User: A tyrosine lies at the heart of the site this 65-residue minibinder covers on the Death-on-curing protein from Micrococcales. What surrounds it?

Target: MDRVELEDALEALRARGLQVRDVGLLDSALARPVASAFGLPAYGSLALAAAAQTESIVRNHPLFDGNKRTGLYLLAVFLRLNGLRLVAGNDELYEHIVAVARGDVNLDQSASFIADRVEPWR

Starting binder: MKKTITFDELVDEALDEAERIVREEGEDIDSPRGRREVIKLFALLLILKSASYDIPFFNPDDDDN

Here is the predicted structure of the unmutated complex.
């Protein structure tokens, strides 16, 4: 399982004019998918790992503005990096991201949403 | 005025452009190095291109309040 690298995310966000408020929070979010304890993965599936990254971005607000958008952008990048493509409608993606941000959807529910909407990509 | 695009279309456009650039540089996009370069450019282009389009759910009023 490969993570989105902090320097790549920072370069892209800076180029877009999205200002990072707390680089440590952003790095922590990007590190969640590859987190382990004593050699055991903290997240046992790509969908769960992707949900974890997204949750940290949209709830902990590493940016001053655009955390929901950035969470979605970096979700799409994370999935492609790991051989999956996201297939979902705009409205359902938006509703899901908002639900995660509000705490209306827990991590397992977010992982299920993602798992139902991914397919292999080379 | 901005052209309207879906998220799926934006993602596909950004990825196609990233692959095209890496191929034009002579890198095998199926190699480990080529895949890494494609993903790096994909992230950059996806986030940059979002500014050039009207994407229905990326409304400024939905930002972090």
């Amino acid at each position: 399982m490969d993570r989105v690298e902090l320097e790549d995310a920072l370069e892209a966000l800076r180029a877009r004019g999205l200002q990072v408020r707390d680089v440590g929070l952003l790095d922590s979010a990007l590190a969640r998918p590859v987190a382990s304890a004593f050699g055991l993965p903290a997240y046992g599936s790509l969908a769960l790992a992707a949900a974890a990254q997204t949750e940290s971005i949209v709830r902990n607000h590493p940016l001053f503005d655009g955390n929901k958008r950035t969470g979605l952008y970096l979700l799409a990048v994370f999935l492609r990096l790991n051989g999956l493509r996201l297939v979902a409608g705009n409205d359902e993606l938006y509703e899901h991201i908002v639900a995660v941000a509000r705490g209306d959807v827990n991590l397992d529910q977010s992982a299920s949403f993602i798992a139902d909407r991914v397919e292999p990509w080379r | 005025m901005k052209k309207t695009i879906t998220f799926d279309e934006l993602v596909d456009e950004a990825l196609d452009e990233a692959e095209r650039i890496v191929r034009e540089e002579g890198e095998d996009i199926d190699s480990p190095r080529g895949r890494r370069e494609v993903i790096k450019l994909f992230a950059l282009l996806l986030i940059l291109k979002s500014a050039s389009y009207d994407i229905p759910f990326f409304n400024p009023d939905d930002d972090d309040n």

Model: That is target Y73, beside the nonpolar L72, A76 and V77 and the charged R16, R69 and R80. The binder meets this surface with two helices and a tail ending in an acidic stretch. Every structure and binding change here comes from computer prediction, not from laboratory measurement.

User: Is F58W likely to gain or lose affinity?

Model: Likely neither. In the binder's tail, phenylalanine rests against target R69, L72 and Y73. Tryptophan keeps the first two and trades Y73 for Y94, so another large aromatic seems to serve equally well. The starting sequence remains the working design.

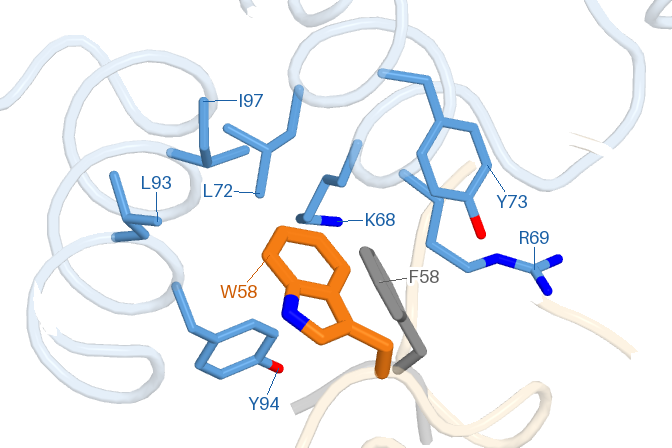
F58W near target R69, L72, Y73 and Y94, with the old side chain gray, the new one orange and the target blue. In every panel, a dashed line is a polar contact in that particular model; the description keeps to bonds found in a majority of the models.

User: Suppose F7D were present. Would the binder be poorer?

Model: Yes, far poorer by prediction. F7, on the first helix, nestles among target L72, Y73, A76 and L93, and its backbone hydrogen-bonds to N90. The mutant cannot be placed reliably, probably because aspartate removes the ring and puts a charge in a greasy pocket.

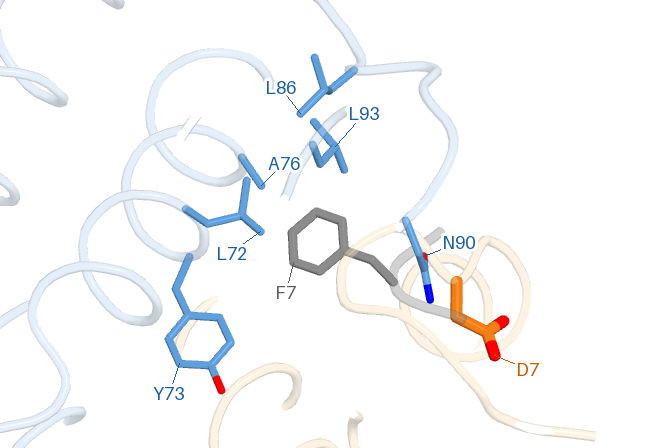
F7D laid onto the earlier pose, among target L72, Y73, A76 and L93.

User: Is P60R affinity-enhancing, affinity-reducing or neutral?

Model: Affinity-enhancing, as modelled, and this mutant becomes the working design. Neither residue makes a lasting target contact from this tail position. The salt bridge to target R69 passes from binder D63 to D62, and binder D64 lets go of target N67. Removing proline may let the tail settle differently, but the contacts give no direct explanation.

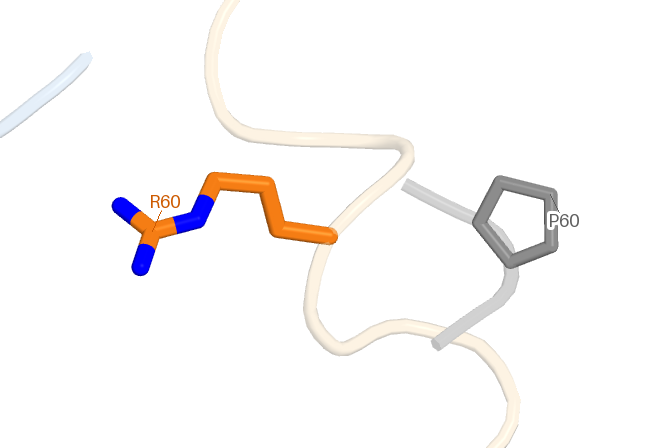
P60R with the old binder laid onto the new pose, and no target residue near enough to draw.

User: Does F42Y gain or lose affinity?

Model: It is likely to lose affinity, so F42 stays. Both rings lie against target V77 and R80 from the second helix, and elsewhere the mutant adds contacts with target W121 and K68. None of that explains the loss, though a hydroxyl may be awkward to accommodate here.

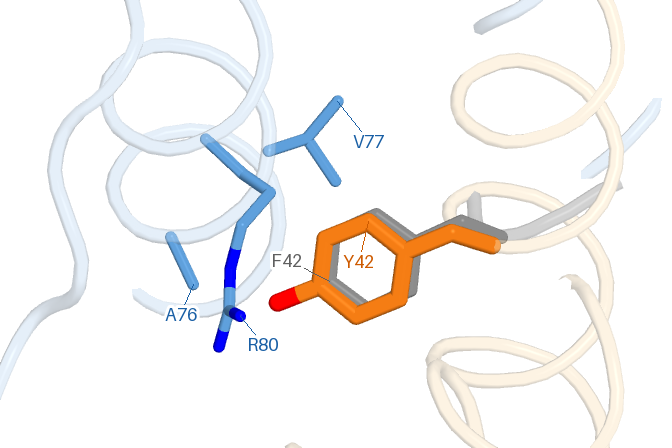
F42Y beside target A76, V77 and R80.

User: Would L46F make a poorer binder?

Model: Yes, a much poorer one is predicted. L46 presses on target Y73 from the middle of the second helix, and with phenylalanine no dependable pose emerges. The space probably fits a leucine but not a wider, rigid ring.

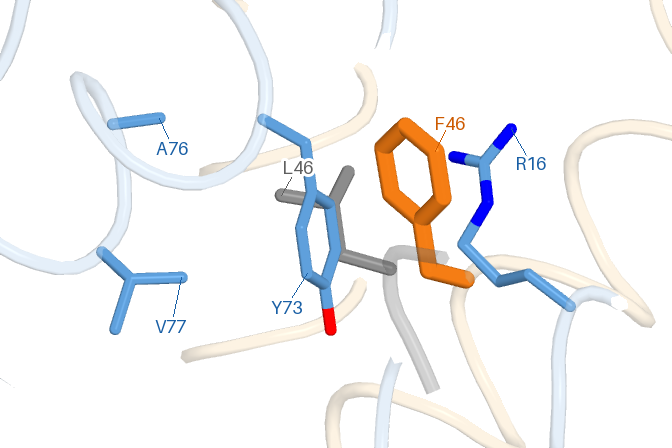
L46F near target R16, Y73, A76 and V77.

User: How would you classify L48V?

Model: As neutral in the prediction. Leucine and valine both touch target A15 from the second helix, so a shorter nonpolar side chain appears sufficient. With no gain, the working design keeps L48.

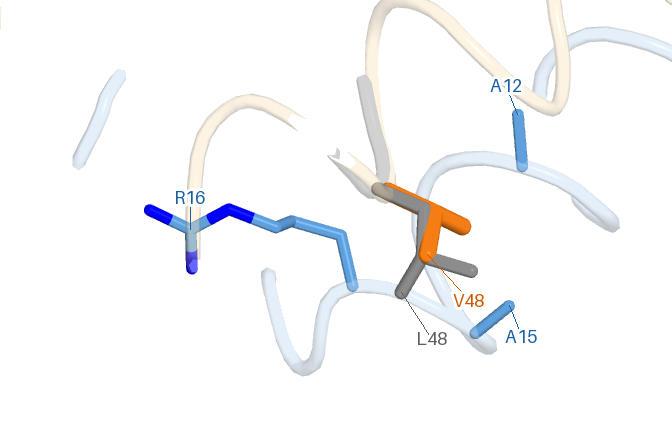
L48V next to target A12, A15 and R16.

User: Which way is affinity likely to move with P56A?

Model: Likely down, so proline stays. In the tail, the backbone of P56 hydrogen-bonds to target N90, which alanine only grazes. Binder D12 also loses its salt bridges to target R80 and R85, despite new contacts around target W121. Proline's stiffness may hold the backbone in position.

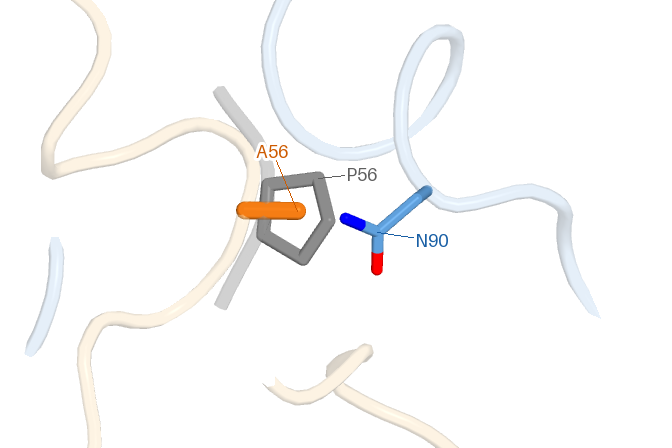
P56A beside target N90.

User: Suppose the binder carried N65D. Would it be worse off?

Model: No, it is expected to bind about as well. The terminal asparagine brushes target H61 and K68, while aspartate forms a salt bridge with K68. An ion pair at a chain end, probably mobile and exposed to water, may be worth little. It is not kept.

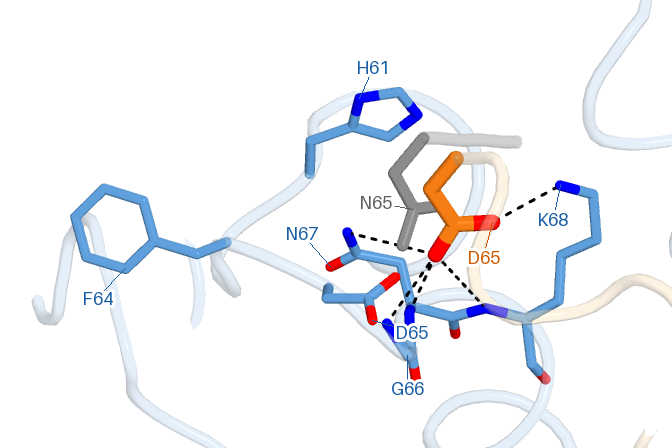
N65D near target H61, N67 and K68.

User: Is I47R enhancing, reducing or neutral?

Model: Strongly affinity-reducing, by prediction. From the second helix, I47 fits among target A12, L13, R16 and Y73, with a backbone hydrogen bond to R16. The mutant has no trustworthy pose. Arginine presumably brings too much length, and a positive charge, into a snug spot beside R16.

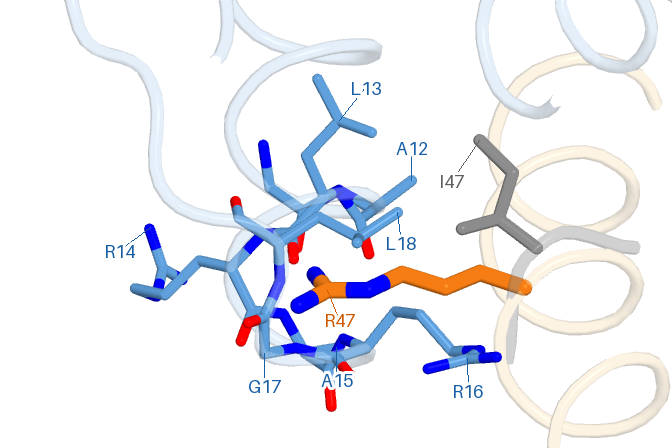
I47R laid onto the earlier pose, near target A12, L13 and R16.

User: Is D61I likely to gain or lose affinity?

Model: Likely to gain, and it joins P60R in the working design. Aspartate in this tail position hardly reaches target Y94. Isoleucine lies against Y94, K68 and R69, and its backbone hydrogen-bonds to K68. Binder D8 also gains a hydrogen bond to the backbone of target A88. Lysine and arginine have long hydrocarbon stems, which with the tyrosine ring plausibly form a nonpolar ledge.

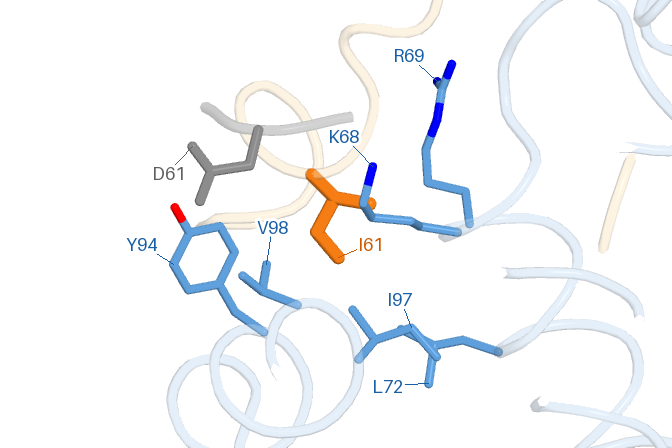
D61I beside target K68, R69 and Y94.

User: Would F58E leave the binder poorer?

Model: Yes, poorer in the prediction, so it is dropped. The ring's packing on target L72 and Y73 gives way to salt bridges with R16 and R69 and a hydrogen bond to Y73. Binder P56 also loses its hydrogen bond to target N90. The new polar pairings apparently cannot repay the lost aromatic packing.

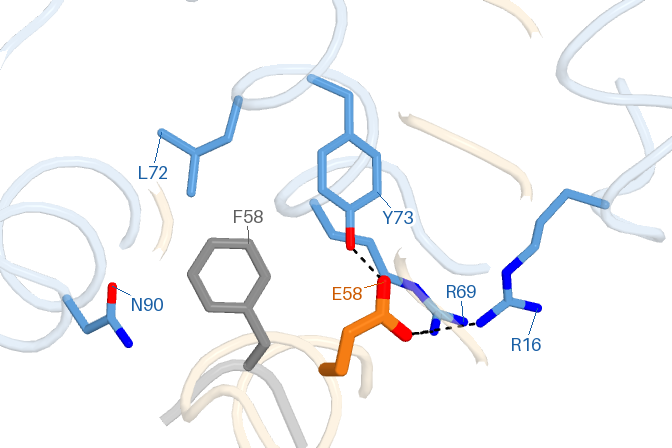
F58E among target R16, R69, L72 and Y73.

User: How does F42Y classify now that I61 is present?

Model: Again as affinity-reducing, by computation. Tyrosine still meets target V77 and R80 as phenylalanine does, while R80 switches its salt bridge from binder D12 to E19. A loss in both backgrounds suggests the hydroxyl itself is unwelcome, though the ring's contacts do not show why.

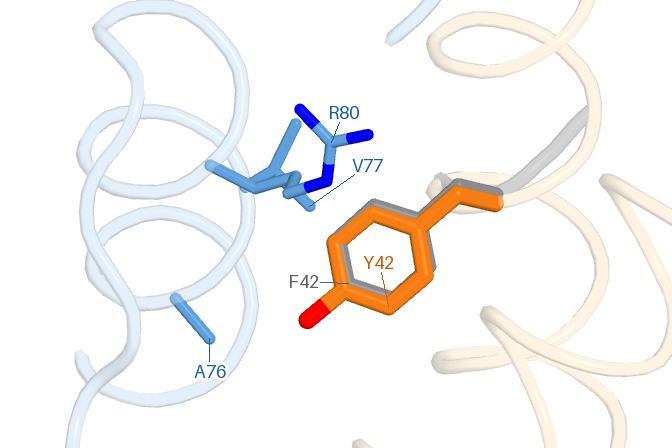
F42Y in the I61 background, beside target A76, V77 and R80.

User: And does F7D gain or lose in this background?

Model: It is likely to lose heavily here too. With the ring gone from target L72, Y73, A76 and L93, no reliable pose remains. The improved tail evidently cannot make up for an aspartate in that pocket.

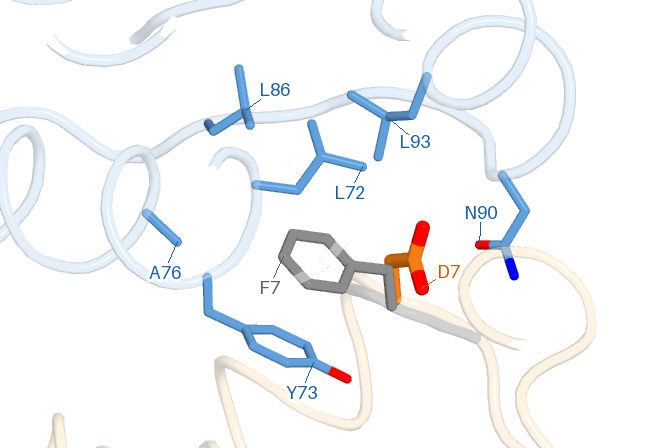
F7D laid onto the earlier pose of the I61 design, near target L72, Y73, A76 and L93.

User: Suppose V11F were present. A poorer binder?

Model: Yes, far poorer as modelled. Valine on the first helix only skims target A76 and R80. Phenylalanine leans on both and reaches R85, but binder D8 loses its hydrogen bond to target A88. The added contact may really be crowding that disturbs how the helix sits.

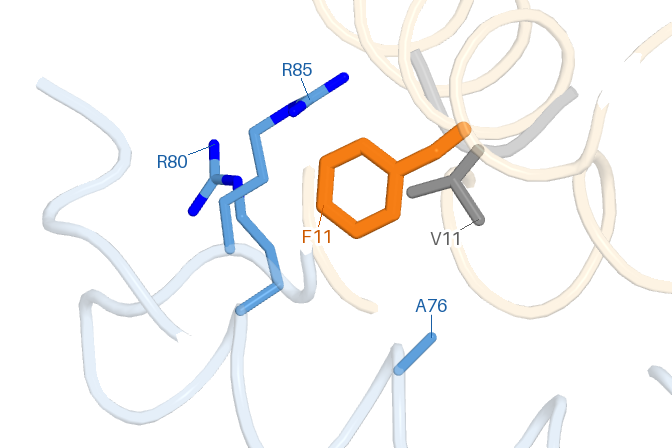
V11F against target A76, R80 and R85.

User: Which class does D64L fall into?

Model: Neutral, by prediction, and it is not adopted. Near the tail's tip, aspartate hydrogen-bonds to target N67 but also sits close to the like-charged target D65. Leucine holds no steady contact, so losing an attraction and a repulsion together may roughly cancel.

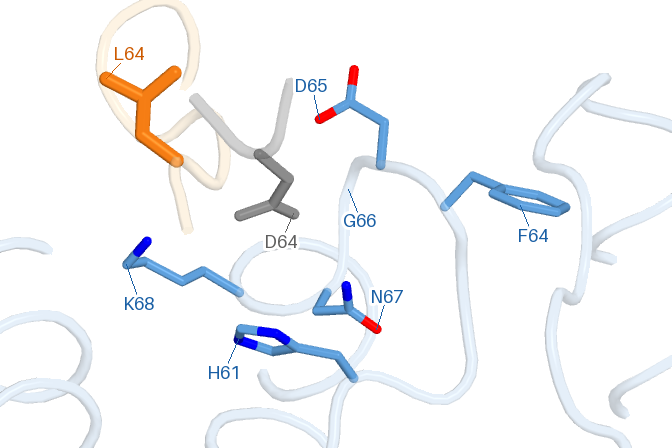
D64L near target H61, D65 and N67.

User: Does F58L stand to gain or lose affinity?

Model: It is likely to lose, so F58 stays. Leucine keeps target L72 and trades Y73 for Y94, while binder F57 slips off target N90. Tryptophan makes a similar trade without penalty in the starting design, which suggests that position 58 needs a large aromatic surface more than contact with Y73 in particular.

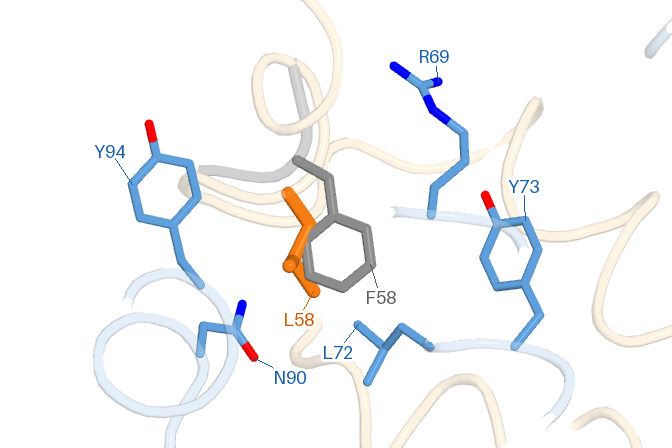
F58L among target L72, Y73 and Y94.

User: Would T6S make the binder poorer?

Model: No, about as good as before in the model. Just ahead of the first helix, threonine and serine each make only glancing contact with target N90, so the methyl group seems dispensable. The working design is unchanged.

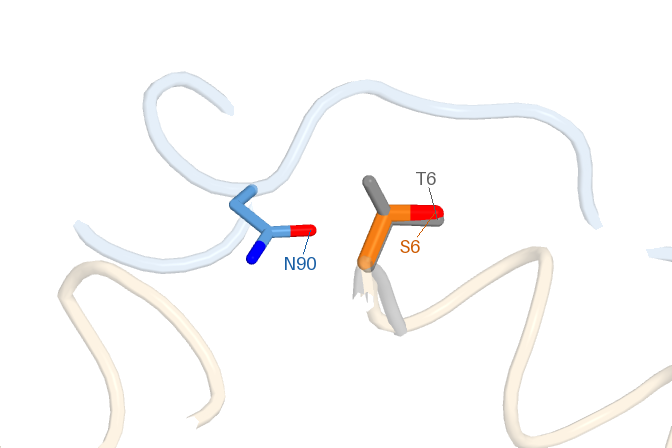
T6S beside target N90.

User: How would you classify D64E?

Model: As predicted to be neutral, and it is not kept. Glutamate gives up the hydrogen bond to target N67, moves clear of target D65 and just brushes K68. Together with the leucine mutant, this suggests that little depends on this side chain.

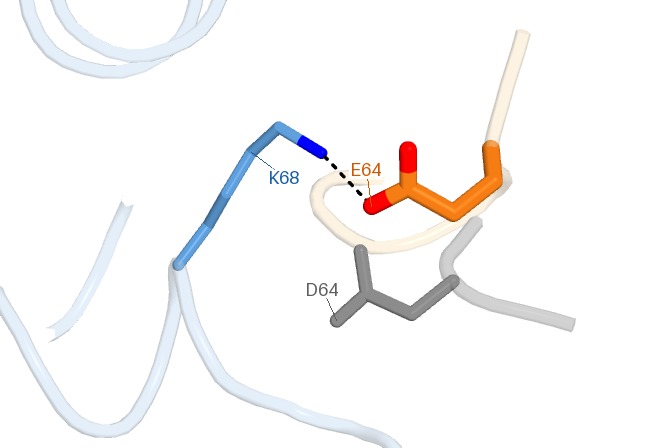
D64E near target K68, with the old binder laid onto the new pose.

User: Which design comes out best overall?

Model: The one carrying P60R+D61I. It has a confidently modelled interface and is predicted to bind far better than the start.

Its sequence: MKKTITFDELVDEALDEAERIVREEGEDIDSPRGRREVIKLFALLLILKSASYDIPFFNRIDDDN

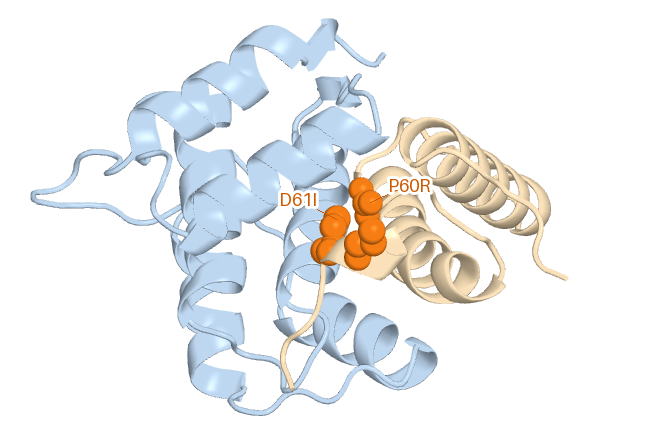
The whole final complex, target pale blue and binder pale orange, with the side chains changed from the start as orange spheres.

User: So what does this target want from a binder?

Model: The predictions favor a closely fitted nonpolar core around target Y73. That means phenylalanine at binder position 7 for the L72, A76 and L93 pocket, leucine at 46 against Y73, and isoleucine at 47 beside A12 and R16. They prefer phenylalanine to tyrosine at 42, against target V77 and R80, and a small side chain such as valine at 11.

In the tail, they favor proline at 56 by target N90, a large aromatic at 58 over target L72, and isoleucine at 61 along target K68, R69 and Y94. Arginine outperforms proline at 60, apparently indirectly. Binder positions 6, 48, 64 and 65 tolerate the replacements tried.

The modelled hazards are charge at binder 7 or 47, extra bulk at 11 or 46, and giving up the ring at 58, even in exchange for salt bridges.